The starting design is an antibody Fv that sits against the helices and adjoining loops of its target, a phage gp6-like head-tail connector protein.

Target: MNGKPVSTEEFKKFLNLEGIDLDEDALELTLDAAISYCNKRNETEYTKDNCPKEVRLAILGLATHYFENRTGDASQSQTVVLKGVDRLLDIAREKISL

Starting design: VH: QVQLVQSGAEVKKPGASVKVSCKAFGYTRTWVFNHWVRQAPGQGLEWVGWILLKLGVTKYAQKFQGRVTMTRDTSISTAYMELSRLRSDDTAVYYCARPPLFLLFRNEEVWGQGTMVTVSS VL: DIQMTQSPSSVSASVGDRVTIACRASQDIFFKLNWYQQRPGKAPQLLIYAATRLESGVPSRFSGSGSGTDFTLTINSLQPEDFATYYCQQNYDYPFTFGGGTKLEIK

Binder residues are marked heavy or light and numbered sequentially along each chain. Every structure and outcome here comes from computational prediction, not measurement.

In the third heavy loop, F102, L104 and F105 lie along the target's helices around G61. In the first, heavy R29, T30 and W31 meet the target loop bearing D73 and S75. The light chain rests against target K13, F14 and N16.

## Heavy 102 and light 92

Heavy F102 lies against target F14, L57, L60, G61 and T64, and light Y92 against target K13. Is heavy F102->L/light Y92->N tolerated without loss of affinity?

Yes, predicted affinity is about unchanged, and the starting design is retained. The leucine touches target F14, L15 and T64, while the asparagine finds no lasting partner and light K32 loses its hydrogen bonds to the target. A smaller hydrophobic side chain appears adequate at heavy 102.

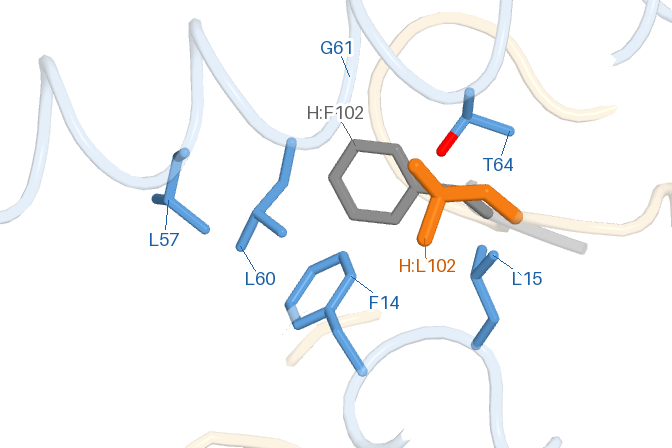
Heavy F102->L, with the old side chain gray, the new one orange, and target F14, L15, L57, L60, G61 and T64 blue. Only one of the repeated predictions is pictured each time, with dashes for its possible hydrogen bonds; the text follows the consensus of the predictions, so the two can differ.

## Light 96

Light F96 rests on target N16. Would light F96->Y disrupt binding?

No, modelled binding looks undisturbed, and the starting design stays. The tyrosine only grazes N16, and heavy L101 and light K32 lose their packing against target E68 and F14, respectively. The added hydroxyl seems to offer nothing useful.

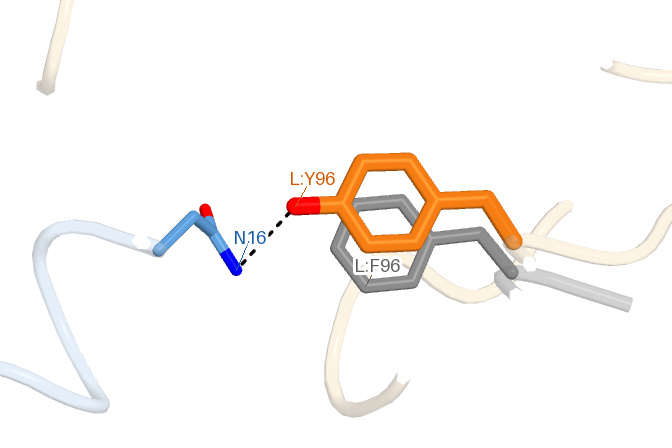
Light F96->Y beside target N16.

## Glycine at heavy 29

Heavy R29 lies against target S75 and hydrogen-bonds to it. How does heavy R29->G affect the thermodynamic favourability of binding?

It is predicted to go down, so the mutant is set aside. Its placement on the target is too uncertain to assign contacts. Removing the side chain may loosen the loop as well as cost the hydrogen bond.

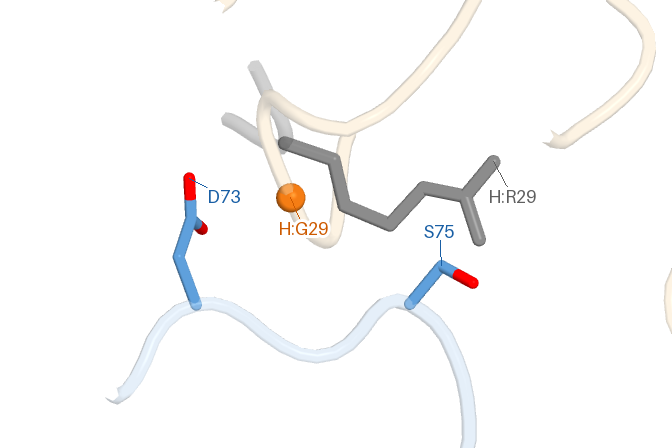
Heavy R29->G near target D73 and S75.

## Heavy 31 and 104

Heavy W31 covers target F67, E68 and D73, with hydrogen bonds to T71 and D73. Heavy L104 contacts target L57 and G61. Does heavy W31->Q/L104->P favour or disfavour binding?

It strongly disfavours predicted binding and is dropped. No reliable arrangement of the complex emerges. Glutamine lacks the broad aromatic face of tryptophan, and proline restricts the backbone, so either or both could be responsible.

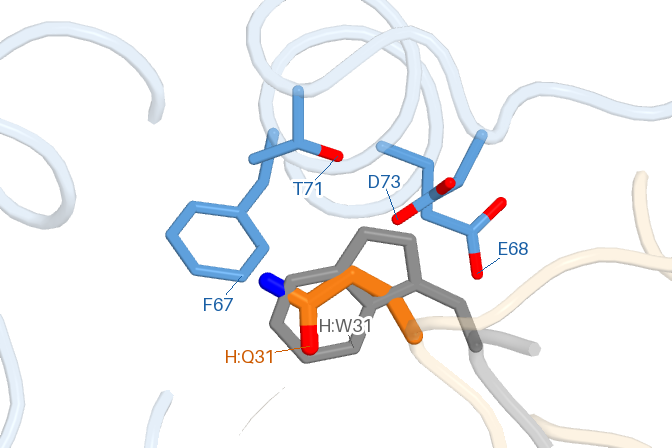
Heavy W31->Q with target F67, E68, T71 and D73.

## Light 31

Light F31 only brushes target F14, K53 and L57. What effect does light F31->Y have on affinity?

Predicted affinity increases, making this the best design so far. The tyrosine settles against target K53 and L57, and neighbouring light F30 gains contact with target F14, K53 and L57. Heavy F102 lets go of target L60, and light K32 loses its bond to target N16. The gain probably comes from a closer fit of the first light loop, since the hydroxyl shows no hydrogen bond to the target.

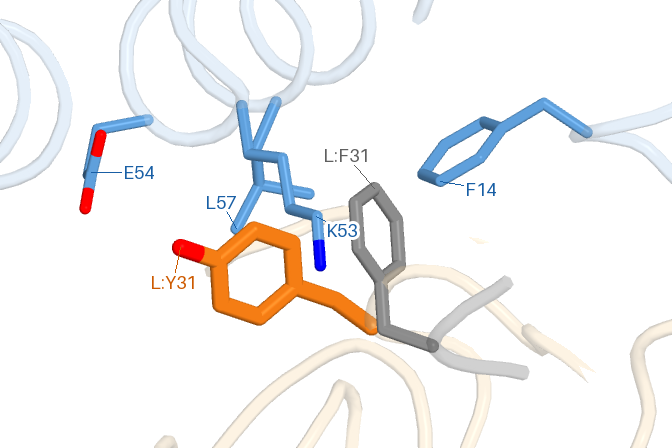
Light F31->Y with target F14, K53, E54 and L57.

## Phenylalanine at heavy 29

Heavy R29 now leans on target D73. Is binding impaired by heavy R29->F?

Yes, predicted binding is severely impaired, and arginine stays. The mutant cannot be placed with confidence. A rigid, nonpolar ring may be a poor match for this polar target loop.

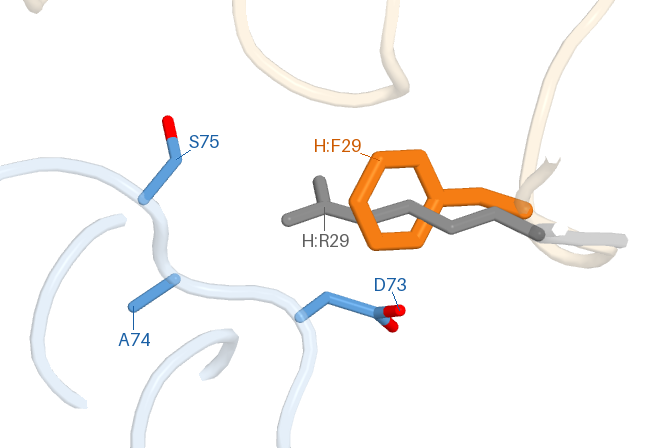
Heavy R29->F, overlaid on the earlier design's pose, near target D73, A74 and S75.

## Light 53 and 94

Light R53 touches target L88, and light Y94 hydrogen-bonds to the backbone of target N16. Is light R53->F/Y94->H tolerated without loss of affinity?

Yes, and predicted affinity even improves, so both mutations are carried forward. The phenylalanine lies against target R87 and L88, and the histidine against N16. Heavy F105 gains contact with target G61 but loses a backbone hydrogen bond to Q76. Replacing a positive charge with a ring plausibly suits a surface of arginine and leucine, though neither mutation is tested alone.

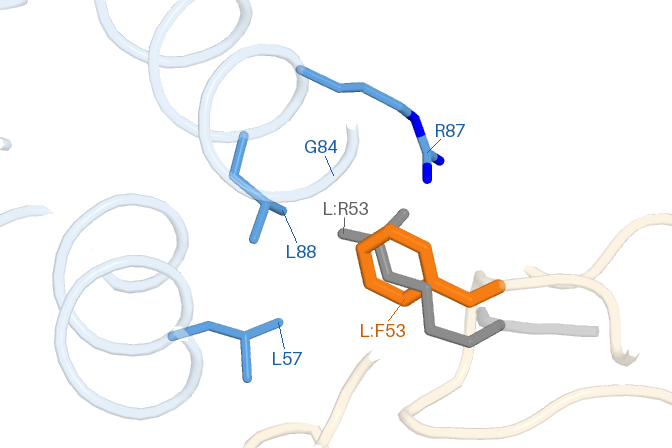
Light R53->F with target L57, G84, R87 and L88.

## Heavy 102 and light 31

Heavy F102 now contacts target L15, L17, T64 and E68, while light Y31 contacts target K53 and L57. Would heavy F102->G/light Y31->H disrupt binding?

Yes, modelled binding is badly disrupted, and neither mutation is kept. The glycine scarcely reaches the target, and the histidine retains only L57. Light F30 also loses target F14, and light F53 loses target L88. Since leucine is tolerated at heavy 102, lost hydrophobic bulk is a likely cause, but the histidine may contribute.

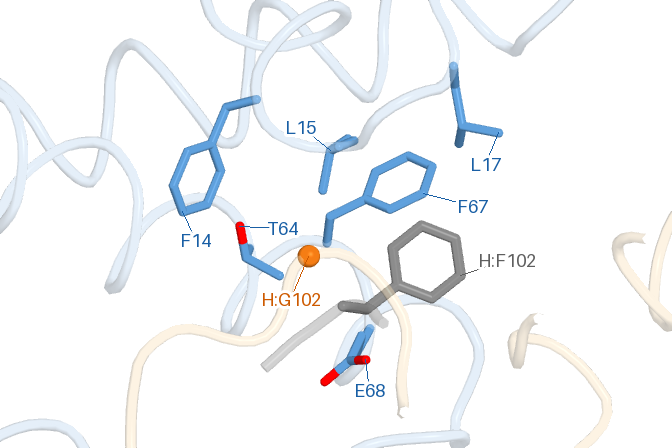
Heavy F102->G with target F14, L15, L17, T64, F67 and E68.

## Heavy 29 and 31

In the best design so far, heavy R29 merely grazes target E68 and D73, and heavy W31 rests on target L22 and D73. How does heavy R29->S/W31->F affect the favourability of binding?

It is essentially unaffected in the prediction, and the pair is not adopted. The serine makes no persistent contact, and the phenylalanine skims target L17, L22 and F67. Arginine thus seems dispensable here. A small polar residue and a retained aromatic ring may be enough to preserve the loop's shape.

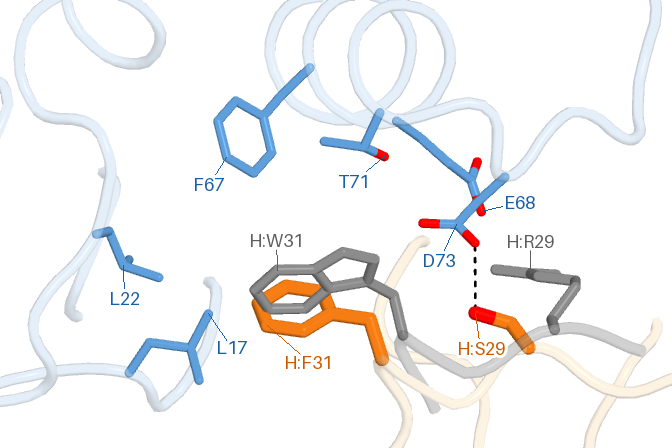
Heavy R29->S/W31->F with target L17, L22, F67, E68, T71 and D73.

## Heavy 33 and light 30

Heavy F33 touches target L17, and light F30 nestles among target F14, K53, R56, L57 and L60. Does heavy F33->G/light F30->E favour or disfavour binding?

It heavily disfavours computed binding and is discarded. Neither new residue holds a contact, and target K13 loses its backbone hydrogen bond with light Y92 and its salt bridge with light D93. Removing the rings probably costs hydrophobic burial, although their shares cannot be separated.

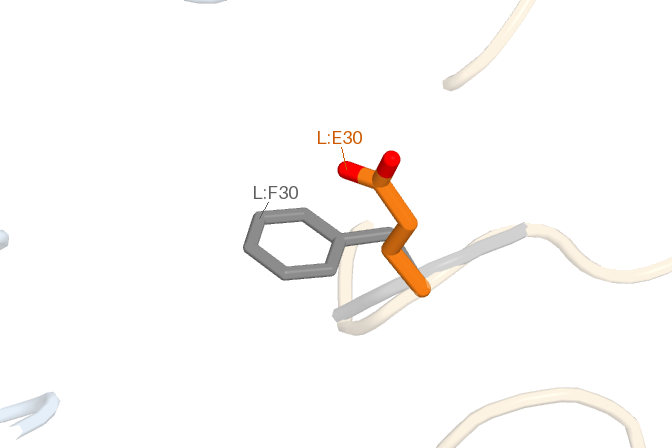
Light F30->E, with the old binder overlaid on the new pose and no target residue near enough to draw.

## Light 30

Light F30 occupies that same patch around target F14 and L57. What does light F30->D alone do to affinity?

Predicted affinity decreases, so phenylalanine stays. The aspartate forms a salt bridge with target R56 but gives up the ring's packing. Light K32 gains a hydrogen bond to the backbone of target K13, while light N91 loses its bond to target N16. A charge pair apparently cannot replace the burial of leucines and the long carbon stems of lysine and arginine.

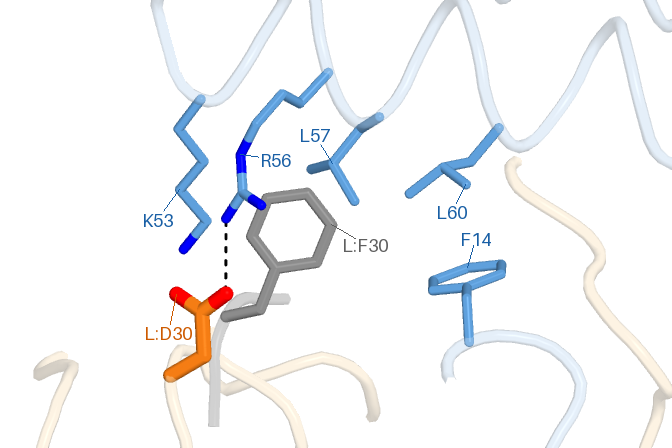
Light F30->D with target F14, K53, R56, L57 and L60.

## Heavy 105 and 106

Heavy F105 spreads over target G61, V81, G84, V85 and L88, while heavy R106 just reaches target Q76. Is binding impaired by heavy F105->G/R106->N?

Not at all: predicted binding is enhanced, and this becomes the best design so far. The glycine only brushes target Q76 and V80, but the asparagine lies against Q76 and makes a backbone hydrogen bond with it. Heavy F102, heavy L104 and light F53 gain contacts with target L57, V85 and G84, respectively. The loop may resettle so that neighbours cover the vacated surface, an effect that cannot be assigned to either mutation alone.

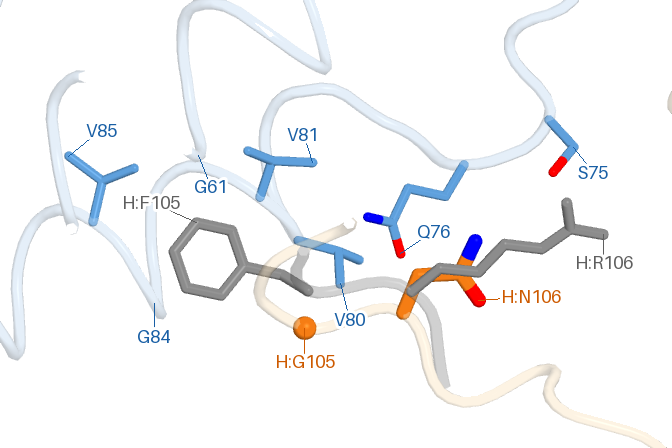
Heavy F105->G/R106->N with target G61, Q76, V80, V81, G84 and V85.

## Heavy 101 and 103

Heavy L101 contacts target L15, and heavy L103 contacts target Q76. Is heavy L101->N/L103->N tolerated without loss of affinity?

Yes, computed affinity is about the same, and the leucines are retained. Heavy N101 touches and hydrogen-bonds to target E68, while heavy N103 has no stable partner. Heavy W31 trades target L22 for E68. The new polar contact may offset the lost packing.

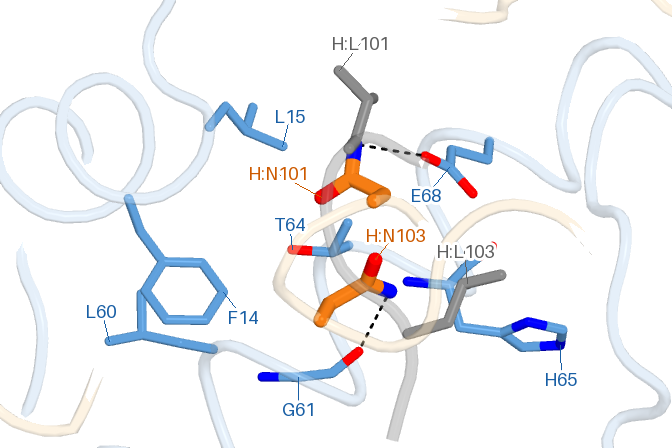
Heavy L101->N/L103->N with target F14, L15, T64, H65 and E68.

## Light 30 and 92

Light F30 still sits among target F14, K53, R56, L57 and L60. Light Y92 meets target K13 through packing and a backbone hydrogen bond. Would light F30->L/Y92->H disrupt binding?

Yes, a large loss is predicted, and the mutant is dropped. The leucine keeps no regular contact, and the histidine only skims target K13 and N16. Hydrogen bonds from heavy W31 to target D73 and light T52 to target R87 also disappear. Hydrophobicity alone may be insufficient at light 30. Light 92 tolerates asparagine in an earlier pair, but that does not clear histidine.

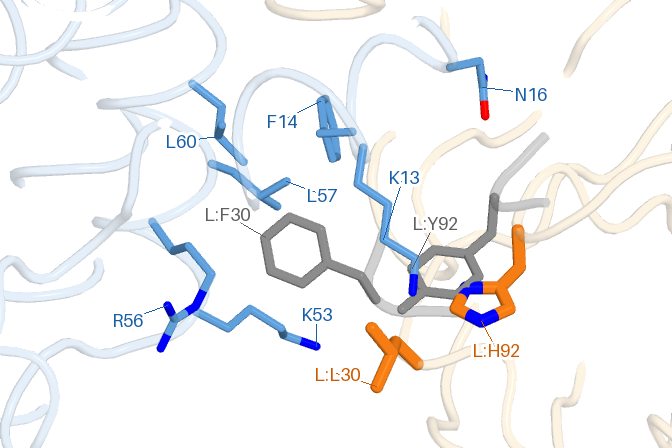
Light F30->L/Y92->H with target K13, F14, N16, K53, R56, L57 and L60.

## Heavy 29 and 102

Heavy R29 now hydrogen-bonds to target S75, and heavy F102 contacts target F14, L57 and G61. How does heavy R29->F/F102->P affect the favourability of binding?

It falls sharply in the prediction, and neither mutation is kept. The new phenylalanine lies along target D73, A74 and S75. The proline touches target F14 and L15, with a backbone hydrogen bond to T64. However, the same bonds to target D73 and R87 vanish, and light F30 loses target F14. Heavy R29->F is harmful alone in an earlier design and could explain this result, leaving proline's part uncertain.

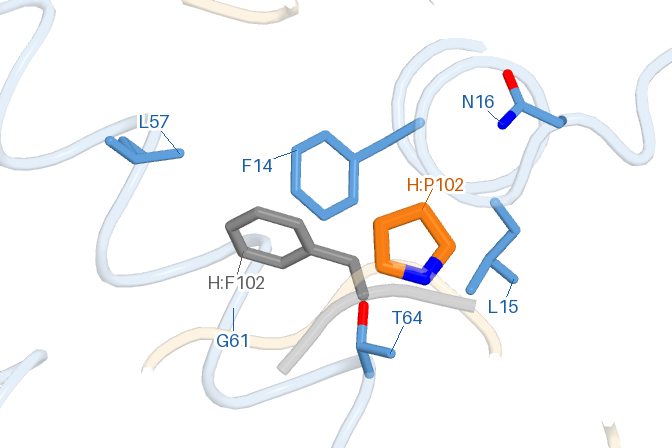
Heavy F102->P with target F14, L15, N16, L57, G61 and T64.

## Light 91

Light N91 makes a backbone hydrogen bond to target N16. Does light N91->D favour or disfavour binding?

It is predicted to do neither, and asparagine stays. Aspartate keeps the same bond, probably because a backbone interaction survives a swap between side chains of similar shape.

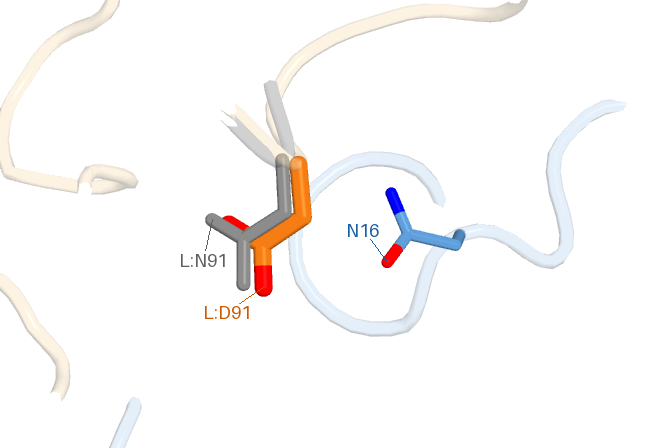
Light N91->D beside target N16.

## The best design and what the target wants

The best design overall carries light F31->Y/R53->F/Y94->H and heavy F105->G/R106->N. Its predicted binding is far better than that of the start, and its interface is confidently modelled.

Sequence: VH: QVQLVQSGAEVKKPGASVKVSCKAFGYTRTWVFNHWVRQAPGQGLEWVGWILLKLGVTKYAQKFQGRVTMTRDTSISTAYMELSRLRSDDTAVYYCARPPLFLLGNNEEVWGQGTMVTVSS VL: DIQMTQSPSSVSASVGDRVTIACRASQDIFYKLNWYQQRPGKAPQLLIYAATFLESGVPSRFSGSGSGTDFTLTINSLQPEDFATYYCQQNYDHPFTFGGGTKLEIK

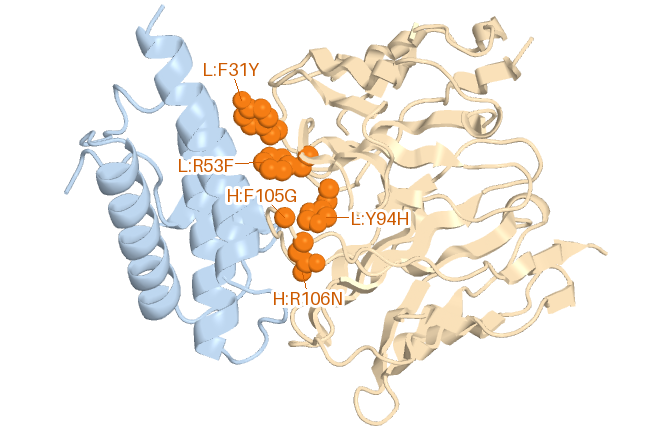
The whole final complex, with the target pale blue, the binder pale orange and side chains that differ from the start as orange spheres.

The predictions favour aromatic cover for the target patch around F14, K53 and L57, supplied by phenylalanine at light 30 and tyrosine at light 31. Beside it, heavy 102 appears to need hydrophobic bulk, either phenylalanine or leucine. Light F53 against target R87 and L88 is favoured together with light H94 against target N16. Heavy G105 and N106 are likewise favoured as a pair, engaging target Q76 while heavy L104 covers the nearby helices. By the target's D73 loop, the favoured designs keep a polar residue at heavy 29 and an aromatic one at heavy 31.

The predictions argue against glycine or phenylalanine at heavy 29, and against an acidic residue at light 30 despite the positive charges nearby. Leucine at light 30, glycine at heavy 33 or 102, and proline at heavy 102 or 104 also warrant caution, though each appears only alongside another mutation.